Edits to a minibinder against a NodB homology domain-containing protein

The starting design was an 81-residue minibinder, modelled with its strands and loops lying against the target, a NodB homology domain-containing protein from Paenibacillaceae. Every structure and reported effect came from computer prediction, not measurement.

Target sequence: MRRSKLTVLLLLSLVLGCGASTGQQAGEPIGEQSPAPVAFSPQTKQPETEKEPETPSLAELRRKFPETFIFNGPTDAKVVALTFDDAPDNTFTPLVLDALKEAGVQATFFVVGQRVEKYPEVMRRIVQEGHIVGNHSYSHANLPKLSDADFRSQITRTDELIRQYTGYVPSYVRPPYGNINEEQLKWFAGQQRKVVNWNVDSLDWKGLSKDEVAANILDHIKPGAIILQHSGGGVGAELTGTVEALPVVIAKLREQGYRMATIPRLLGQH

Starting binder sequence: MDSYGLLLKMRAYNILGYWVQLVIYETSKGKIIVMVIVYLDEENFDNGEQIVDYAEYDSEEEAEEDFEELKEVARKFIEEQ

The two are predicted to dock like this:
């Protein structure tokens, strides 16, 4: 039997990130009604008449771009990075920041440009409290589905927003969903930038409890781990488990001799 | 349920114009979980990601032997949209 009996056909409506109600802010004029080609999108027109194109696995891309496409840091010391996608929001980002401040830990936040425009005070707080900011696209787009021009716009618009708050263009990008293609990796490699995924997943975006989030991290932690978490969400997002797990995770990691570092420090880059 | 926070690999496909992802994890007991995700709305957080299946295997080799069937699960889900 190829499948275990544990799980078959689980249909789960995920509580997706915040978004629909928040996408109407003034930053949309920056988009200038040149939205992704909703009208040209094939989402309304199926079927495909061709066989589905094969995309190289992310493992193949990692081997081809080992200096650019990063899943973990060096494994020779007990150093790990806490990372948070989808910041800033008005609810969970401040709670994550509170927990990190109380623990005396600096982390890395991959911010969405639209949310930076919407929550400037939370964005300022991320920077003022000494965290590193990376780029998570402008609109949380699935980057490989975009034209080259739209892909570059997603990155460069968000770079400019980050620079206005931080004084730097980030060396670190995390693609939404971890999705990227070879041409996009070549583009980042040509800029000497890093595309930073993860090798330890908290699975917090499923709305998991404190204990479940902590177990997904602590049971799998290893030297050099890049830990995926989220600090932003849409209406109905549930990241209480993330917030409550942070003190426990940090305390346990310290007890095991780990140091928490930002991505630049983990990777030995500045 | 066993924790499964260790990411081993991801594979991505375009199926009927939709982005489909197989995300492969290892559990705390050394089993393999494959999560099948279909992205329906590429421009929006709120209703893009759909977990349409996940399955447990004893090894990566057994999981990989099943990838074509998992892709068919995704295709069937898409055809029903």
């Amino acid at each position: 039997m190829r499948r275990s009996k544990l799980t078959v056909l689980l249909l789960l409506s995920l509580v997706l990130g915040c978004g629909a109600s928040t996408g109407q802010q003034a930053g949309e004029p920056i988009g200038e009604q040149s939205p992704a080609p909703v009208a040209f999108s094939p989402q309304t027109k199926q079927p495909e008449t061709e066989k589905e194109p094969e995309t190289p696995s992310l493992a193949e891309l990692r081997r081809k771009f080992p200096e650019t496409f990063i899943f973990n840091g060096p494994t020779d010391a007990k150093v790990v990075a806490l990372t948070f996608d989808d910041a800033p929001d008005n609810t969970f980002t401040p709670l994550v920041l509170d927990a990190l401040k109380e623990a005396g830990v600096q982390a890395t936040f991959f911010v969405v440009g639209q949310r930076v425009e919407k929550y400037p005070e939370v964005m300022r707080r991320i920077v003022q409290e000494g965290h590193i900011v990376g780029n998570h696209s402008y609109s949380h787009a699935n980057l490989p589905k975009l034209s080259d021009a739209d892909f570059r716009s997603q990155i460069t618009r968000t770079d400019e927003l980050i620079r206005q708050y931080t004084g730097y263009v980030p060396s670190y990008v995390r693609p939404p969903y971890g999705n990227i293609n070879e041409e996009q990796l070549k583009w980042f490699a040509g800029q000497q930038r890093k595309v930073v995924n993860w090798n330890v997943d908290s699975l917090d975006w499923k709305g998991l409890s404190k204990d479940e989030v902590a177990a997904n991290i602590l049971d799998h932690i290893k030297p050099g781990a890049i830990i995926l978490q989220h600090s932003g969400g849409g209406v109905g997002a549930e990241l209480t488990g993330t917030v409550e797990a942070l003190p426990v995770v940090i305390a346990k990691l310290r007890e095991q001799g780990y140091r928490m570092a930002t991505i630049p420090r983990l990777l030995g880059q500045h | 349920m066993d924790s499964y926070g260790l990411l081993l690999k991801m594979r991505a496909y375009n199926i009927l114009g939709y982005w489909v992802q197989l995300v492969i994890y290892e559990t705390s007991k050394g089993k393999i979980i494959v999560m099948v995700i279909v992205y329906l709305d590429e421009e929006n957080f709120d209703n893009g990601e759909q977990i349409v299946d996940y399955a447990e295997y004893d090894s990566e080799e057994e999981a990989e032997e099943d990838f074509e069937e998992l892709k068919e699960v995704a295709r069937k889900f898409i055809e029903e949209q």

The binder's opening loop and first strand ran alongside target Trp198 to Leu203 and the helix bearing target Asn216 and His220. Its other strands reached target Lys145, Tyr177 and Trp205. Each round applied an edit to the incumbent, the best design up to that point.

Round 1. Binder Ser3 to His altered an opening-loop residue that lay against target Ala215, Asn216 and Asp219 and hydrogen-bonded to Asp219 and His220. Judged against the incumbent, the variant's predicted hold on the target was far looser, and the edit was dropped. The binder could no longer be placed reliably. A histidine ring was probably too large for a spot where the small hydroxyl had fitted.

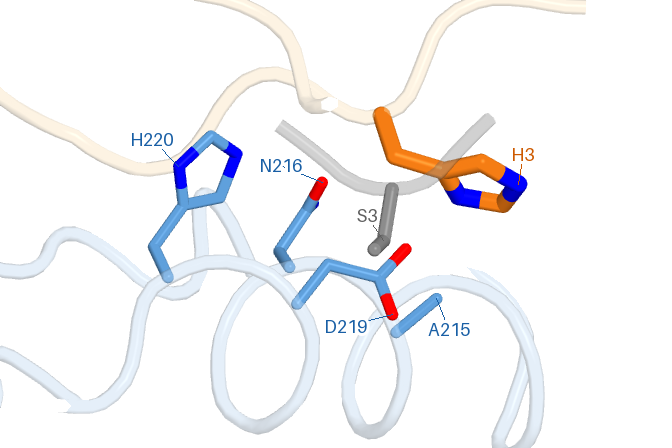
Binder Ser3 to His, with the old side chain in gray, the new one in orange, and target Ala215, Asn216, Asp219 and His220 in blue. The close-ups each come from a single predicted structure, whose polar contacts are dashed; the discussion ignores those that don't recur across predictions.

Round 2. Binder Tyr4 to Arg changed the next loop residue, which touched target Leu203 and hydrogen-bonded to Lys206 and, through its backbone, to Asn216. The edit was expected to weaken binding greatly and was discarded. No dependable arrangement of the complex emerged. Arginine may have given up the ring's nonpolar contact while bringing a positive charge near target Lys206.

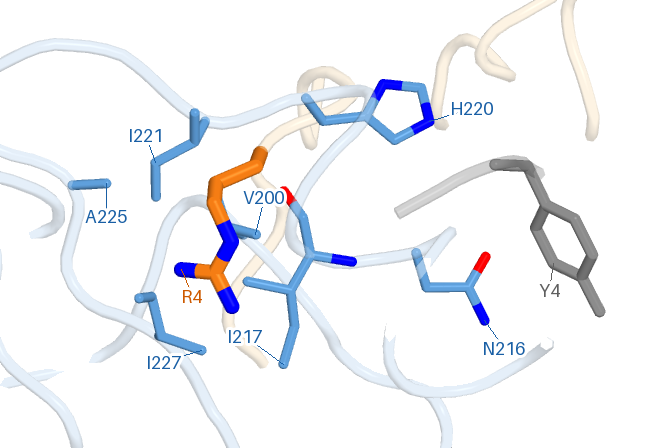
Binder Tyr4 to Arg, overlaid on the incumbent's pose, with target Val200, Asn216, Ile217 and His220.

Round 3. Binder Arg75 to Ile replaced a helix residue that formed a salt bridge with target Glu52. With this edit, predicted affinity stayed roughly put, and the incumbent remained. The binder shifted, and the isoleucine found no lasting partner. The salt bridge apparently added little, as is common for ion pairs exposed to water.

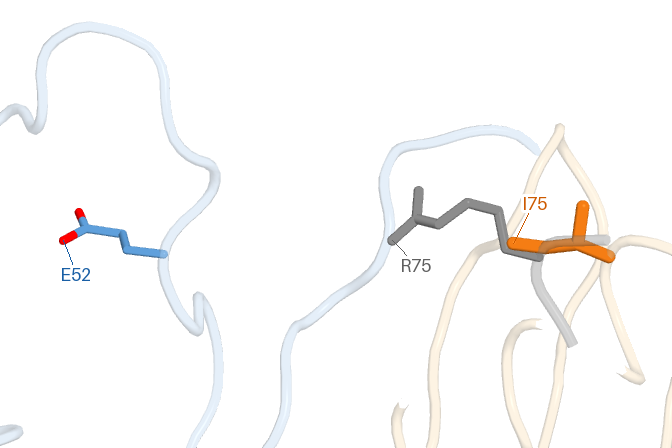
Binder Arg75 to Ile, with target Glu52.

Round 4. Binder Glu49 to Met changed a fourth-strand residue that only grazed target Leu14 and Tyr177. With the incumbent as reference, computed affinity increased, and the edit was carried forward. Met49 settled against target Trp205, and as the binder moved, its Phe45 left target Asp86, Arg115 and His140 for Asn142 and Lys145. A flexible, nonpolar side chain likely suited the tryptophan ring better than a carboxylate did.

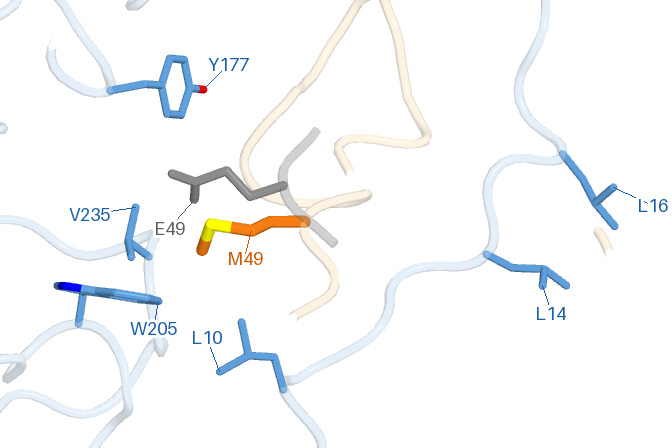
Binder Glu49 to Met, with target residues including Leu14, Tyr177, Trp205 and Val235.

Round 5. Binder Tyr39 to Ile swapped a third-strand residue that rested on target Tyr177. The predicted result for binding was a gain over the incumbent, so this edit joined Met49. Ile39 still met Tyr177, while the binder shifted and its Phe45 returned from target Asn142 and Lys145 to His140. The smaller, branched side chain may have let the sheet sit more comfortably, though the contacts alone did not settle the reason.

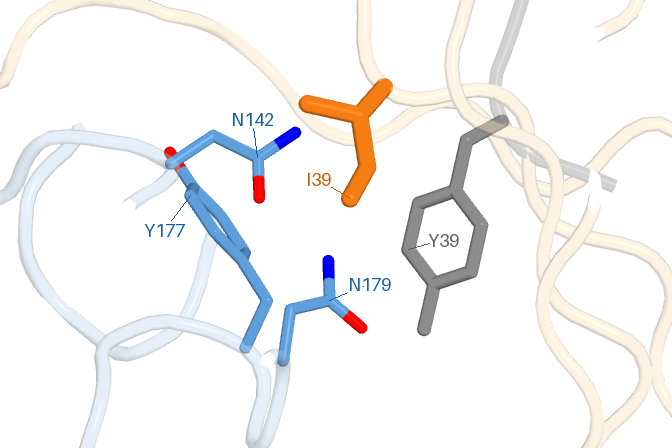
Binder Tyr39 to Ile, with target Asn142, Tyr177 and Asn179.

Round 6. Binder Glu69 to Gln removed the charge from a helix residue with no consistent target contact. In our computational screen, the edit was predicted to leave binding about unchanged, and it was not kept. Gln69 brushed target Lys5 in a shifted pose, and binder Asp46 gained a salt bridge to target Arg115. The position was probably too peripheral for its charge to matter.

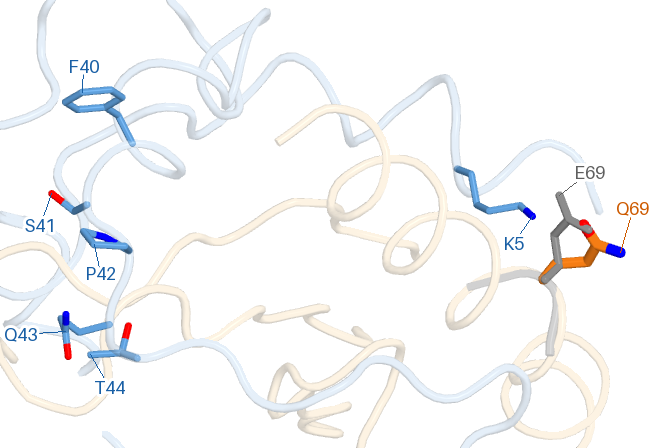
Binder Glu69 to Gln, with target Lys5 and Phe40 through Thr44.

Round 7. Binder Val73 to Met lengthened another helix residue that lacked a regular target partner. The variant's modelled hold was neither firmer nor looser than the incumbent's, so valine stayed. The binder moved, Met73 reached target Arg3, and binder Asp66 paired with the same arginine. These added contacts near the end of the target chain seemed to be worth little.

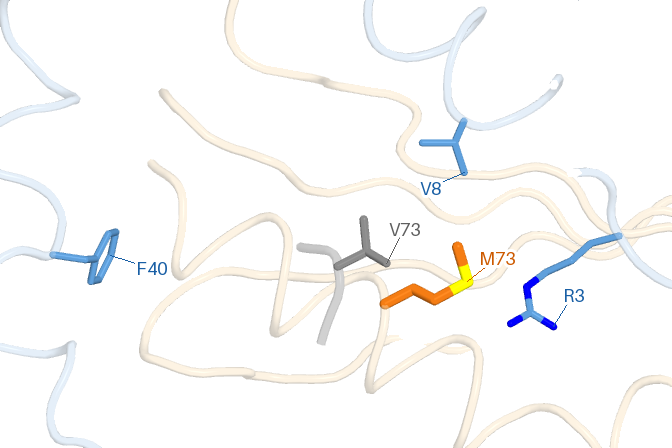
Binder Val73 to Met, with target Arg3, Val8 and Phe40.

Round 8. Binder Leu7 to Ser changed a first-strand residue that nestled against target Phe71, Trp198 and Asn199 and shared a backbone hydrogen bond with Asn199. The edit was expected to weaken binding severely and was rejected. The variant had no trustworthy placement on the target. Small, polar serine presumably could not cover the aromatic patch, a contact that may also have steadied the backbone pairing.

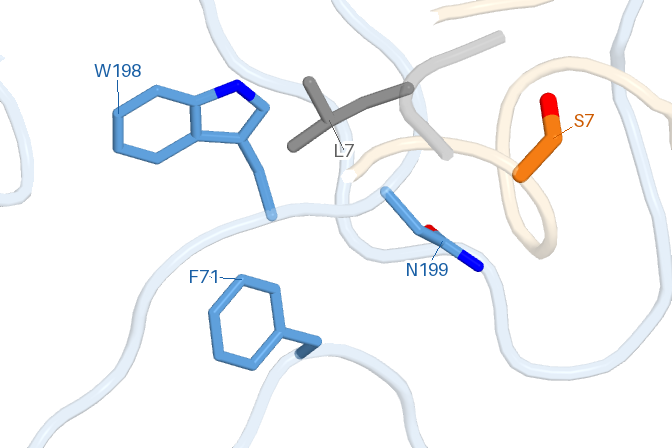
Binder Leu7 to Ser, overlaid on the incumbent's pose, with target Phe71, Trp198 and Asn199.

Round 9. Binder Lys9 to Asp reversed the charge of a first-strand residue that made no persistent target contact. With this edit, predicted affinity rose sharply, and the variant became the incumbent. Asp9 hydrogen-bonded to target Ser57 and to the backbone of Leu58 and Ala59, and in the shifted pose binder Met10 formed a backbone hydrogen bond with Leu58. These target residues sat at the start of a helix, where free backbone NH groups favor a negative charge. Aspartate likely capped that helix end in a way lysine could not.

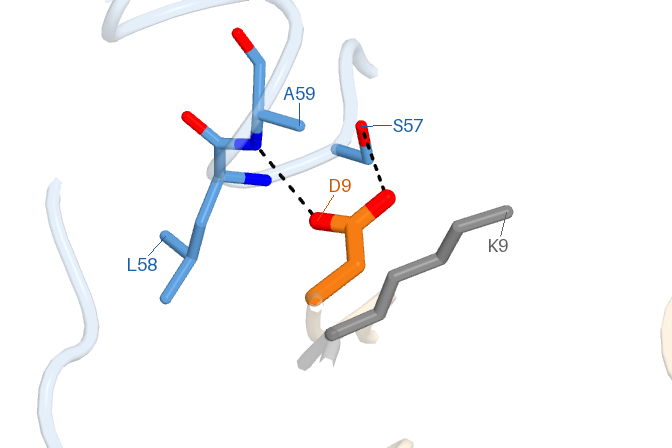
Binder Lys9 to Asp, with target Ser57, Leu58 and Ala59.

Round 10. Binder Lys71 to Tyr replaced a helix residue in glancing contact with target Glu52. Relative to the incumbent, computed affinity was about maintained, and the edit was set aside. Tyr71 lay along target Glu50 and Lys51 and hydrogen-bonded to the Glu50 backbone, while binder Arg11 lost contact with target Ser57. This charged stretch of the target may have been too mobile to reward extra contact.

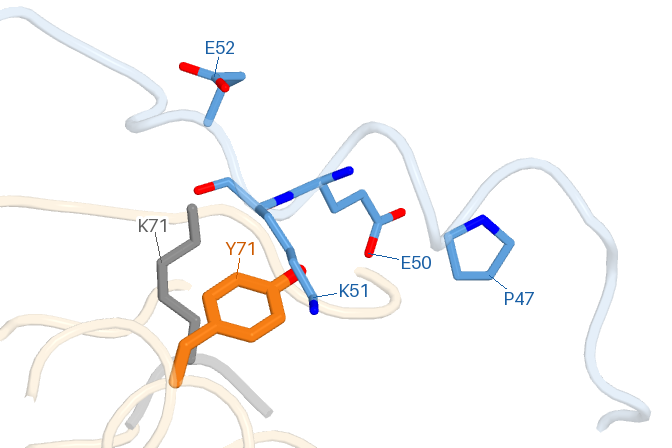
Binder Lys71 to Tyr, with target Pro47, Glu50, Lys51 and Glu52.

Round 11. Binder Gln50 to Val altered a fourth-strand residue that skimmed target Leu12 and Val15. The predicted result for binding was parity with the incumbent, which stood. The pose shifted, and Val50 had no stable contact with the target. Neither side chain appeared to contribute much to the interface.

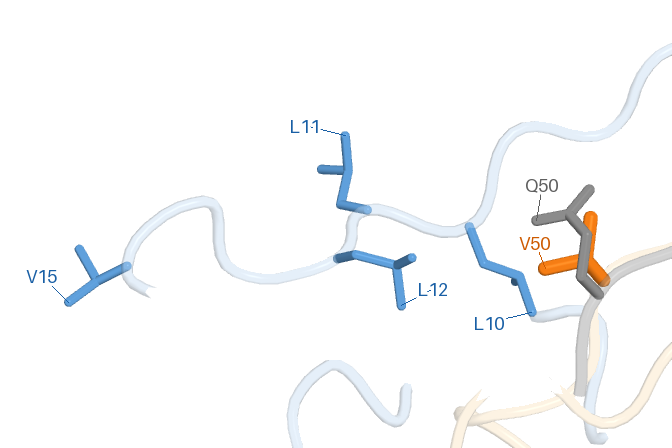
Binder Gln50 to Val, with target Leu10, Leu11, Leu12 and Val15.

Round 12. Binder Gly5 to Leu added a side chain in the opening loop, where the glycine backbone hydrogen-bonded to target His220 and to the backbone of Asp201. In our screen, the edit was predicted to weaken binding, and glycine was retained. Leu5 touched target Leu203, but both hydrogen bonds disappeared, as did the one from binder Ser3 to target His220. The added bulk probably pushed the loop out of its close fit.

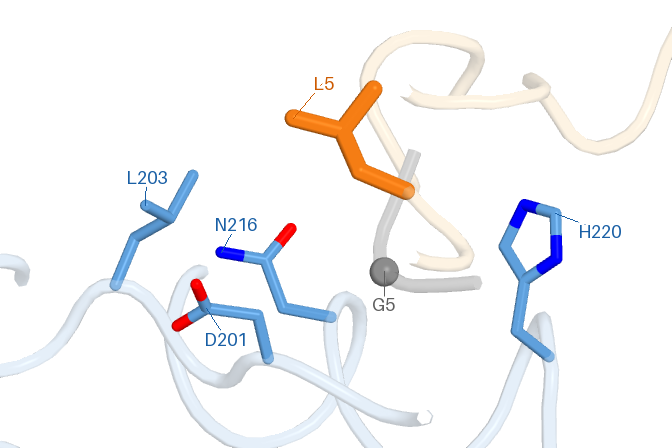
Binder Gly5 to Leu, with target Asp201, Leu203, Asn216 and His220.

Round 13. Binder Ser28 to Tyr enlarged a loop residue that leaned on target Asp219. Judged against the incumbent, the predicted hold was about as firm as before, and the edit was not adopted. Tyr28 made only faint contact with target Asp219 and His220, suggesting a rim position with room for a ring but little for it to grip.

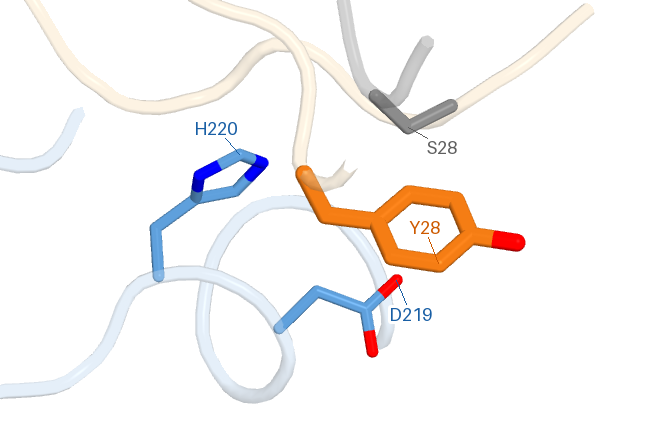
Binder Ser28 to Tyr, with target Asp219 and His220.

Round 14. Binder Asp58 to Trp replaced a loop residue that formed a salt bridge with target Arg2. The edit was expected to leave binding much as it was, so the incumbent stayed. Trp58 found no steady partner, and binder Asp53 and Ala55 lost their contacts with target Arg3. The tip of the target chain again seemed to matter little.

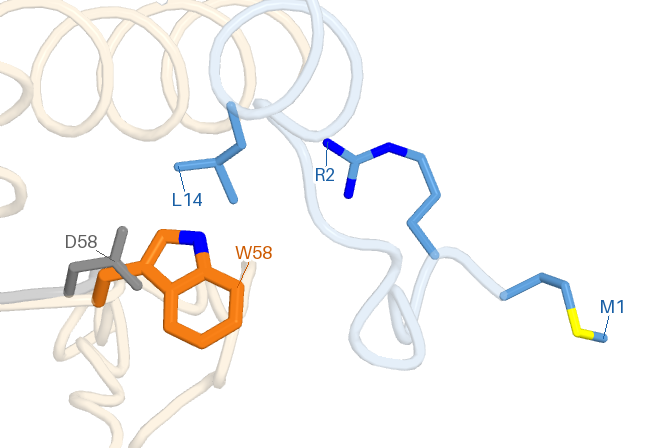
Binder Asp58 to Trp, with target Met1, Arg2 and Leu14.

The best design overall came from round 9 and carried Glu49 to Met, Tyr39 to Ile and Lys9 to Asp. It was predicted to bind far better than the start, and its interface was modelled with confidence.

Final binder sequence: MDSYGLLLDMRAYNILGYWVQLVIYETSKGKIIVMVIVILDEENFDNGMQIVDYAEYDSEEEAEEDFEELKEVARKFIEEQ

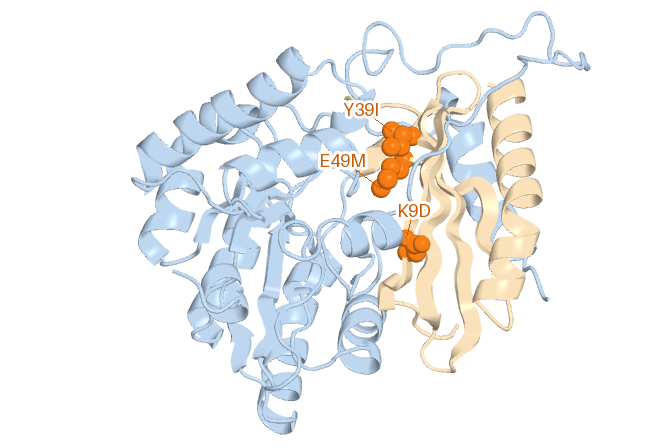
The whole final complex, with the target in pale blue, the binder in pale orange, and the side chains that differ from the start as orange spheres.

Against this target, the predictions favored a binder whose opening loop and first strand fitted closely. That meant a small hydrogen-bonding residue at position 3 beside target Asp219 and His220, tyrosine at 4 by target Leu203, and glycine at 5 for backbone pairing with target Asp201. It also meant a hydrophobic residue at 7 against target Trp198 and aspartate at 9 facing the helix that began at target Leu58. Further across the sheet, they favored medium-sized nonpolar side chains, Ile39 and Met49, against target Tyr177 and Trp205.

The predictions argued against bulk at binder positions 3 and 5, arginine at 4 and a small polar residue at 7, although only one substitution was tried at each. The edits at binder positions 28, 50, 58, 69, 71, 73 and 75 made little predicted difference, even when they added contacts or removed salt bridges.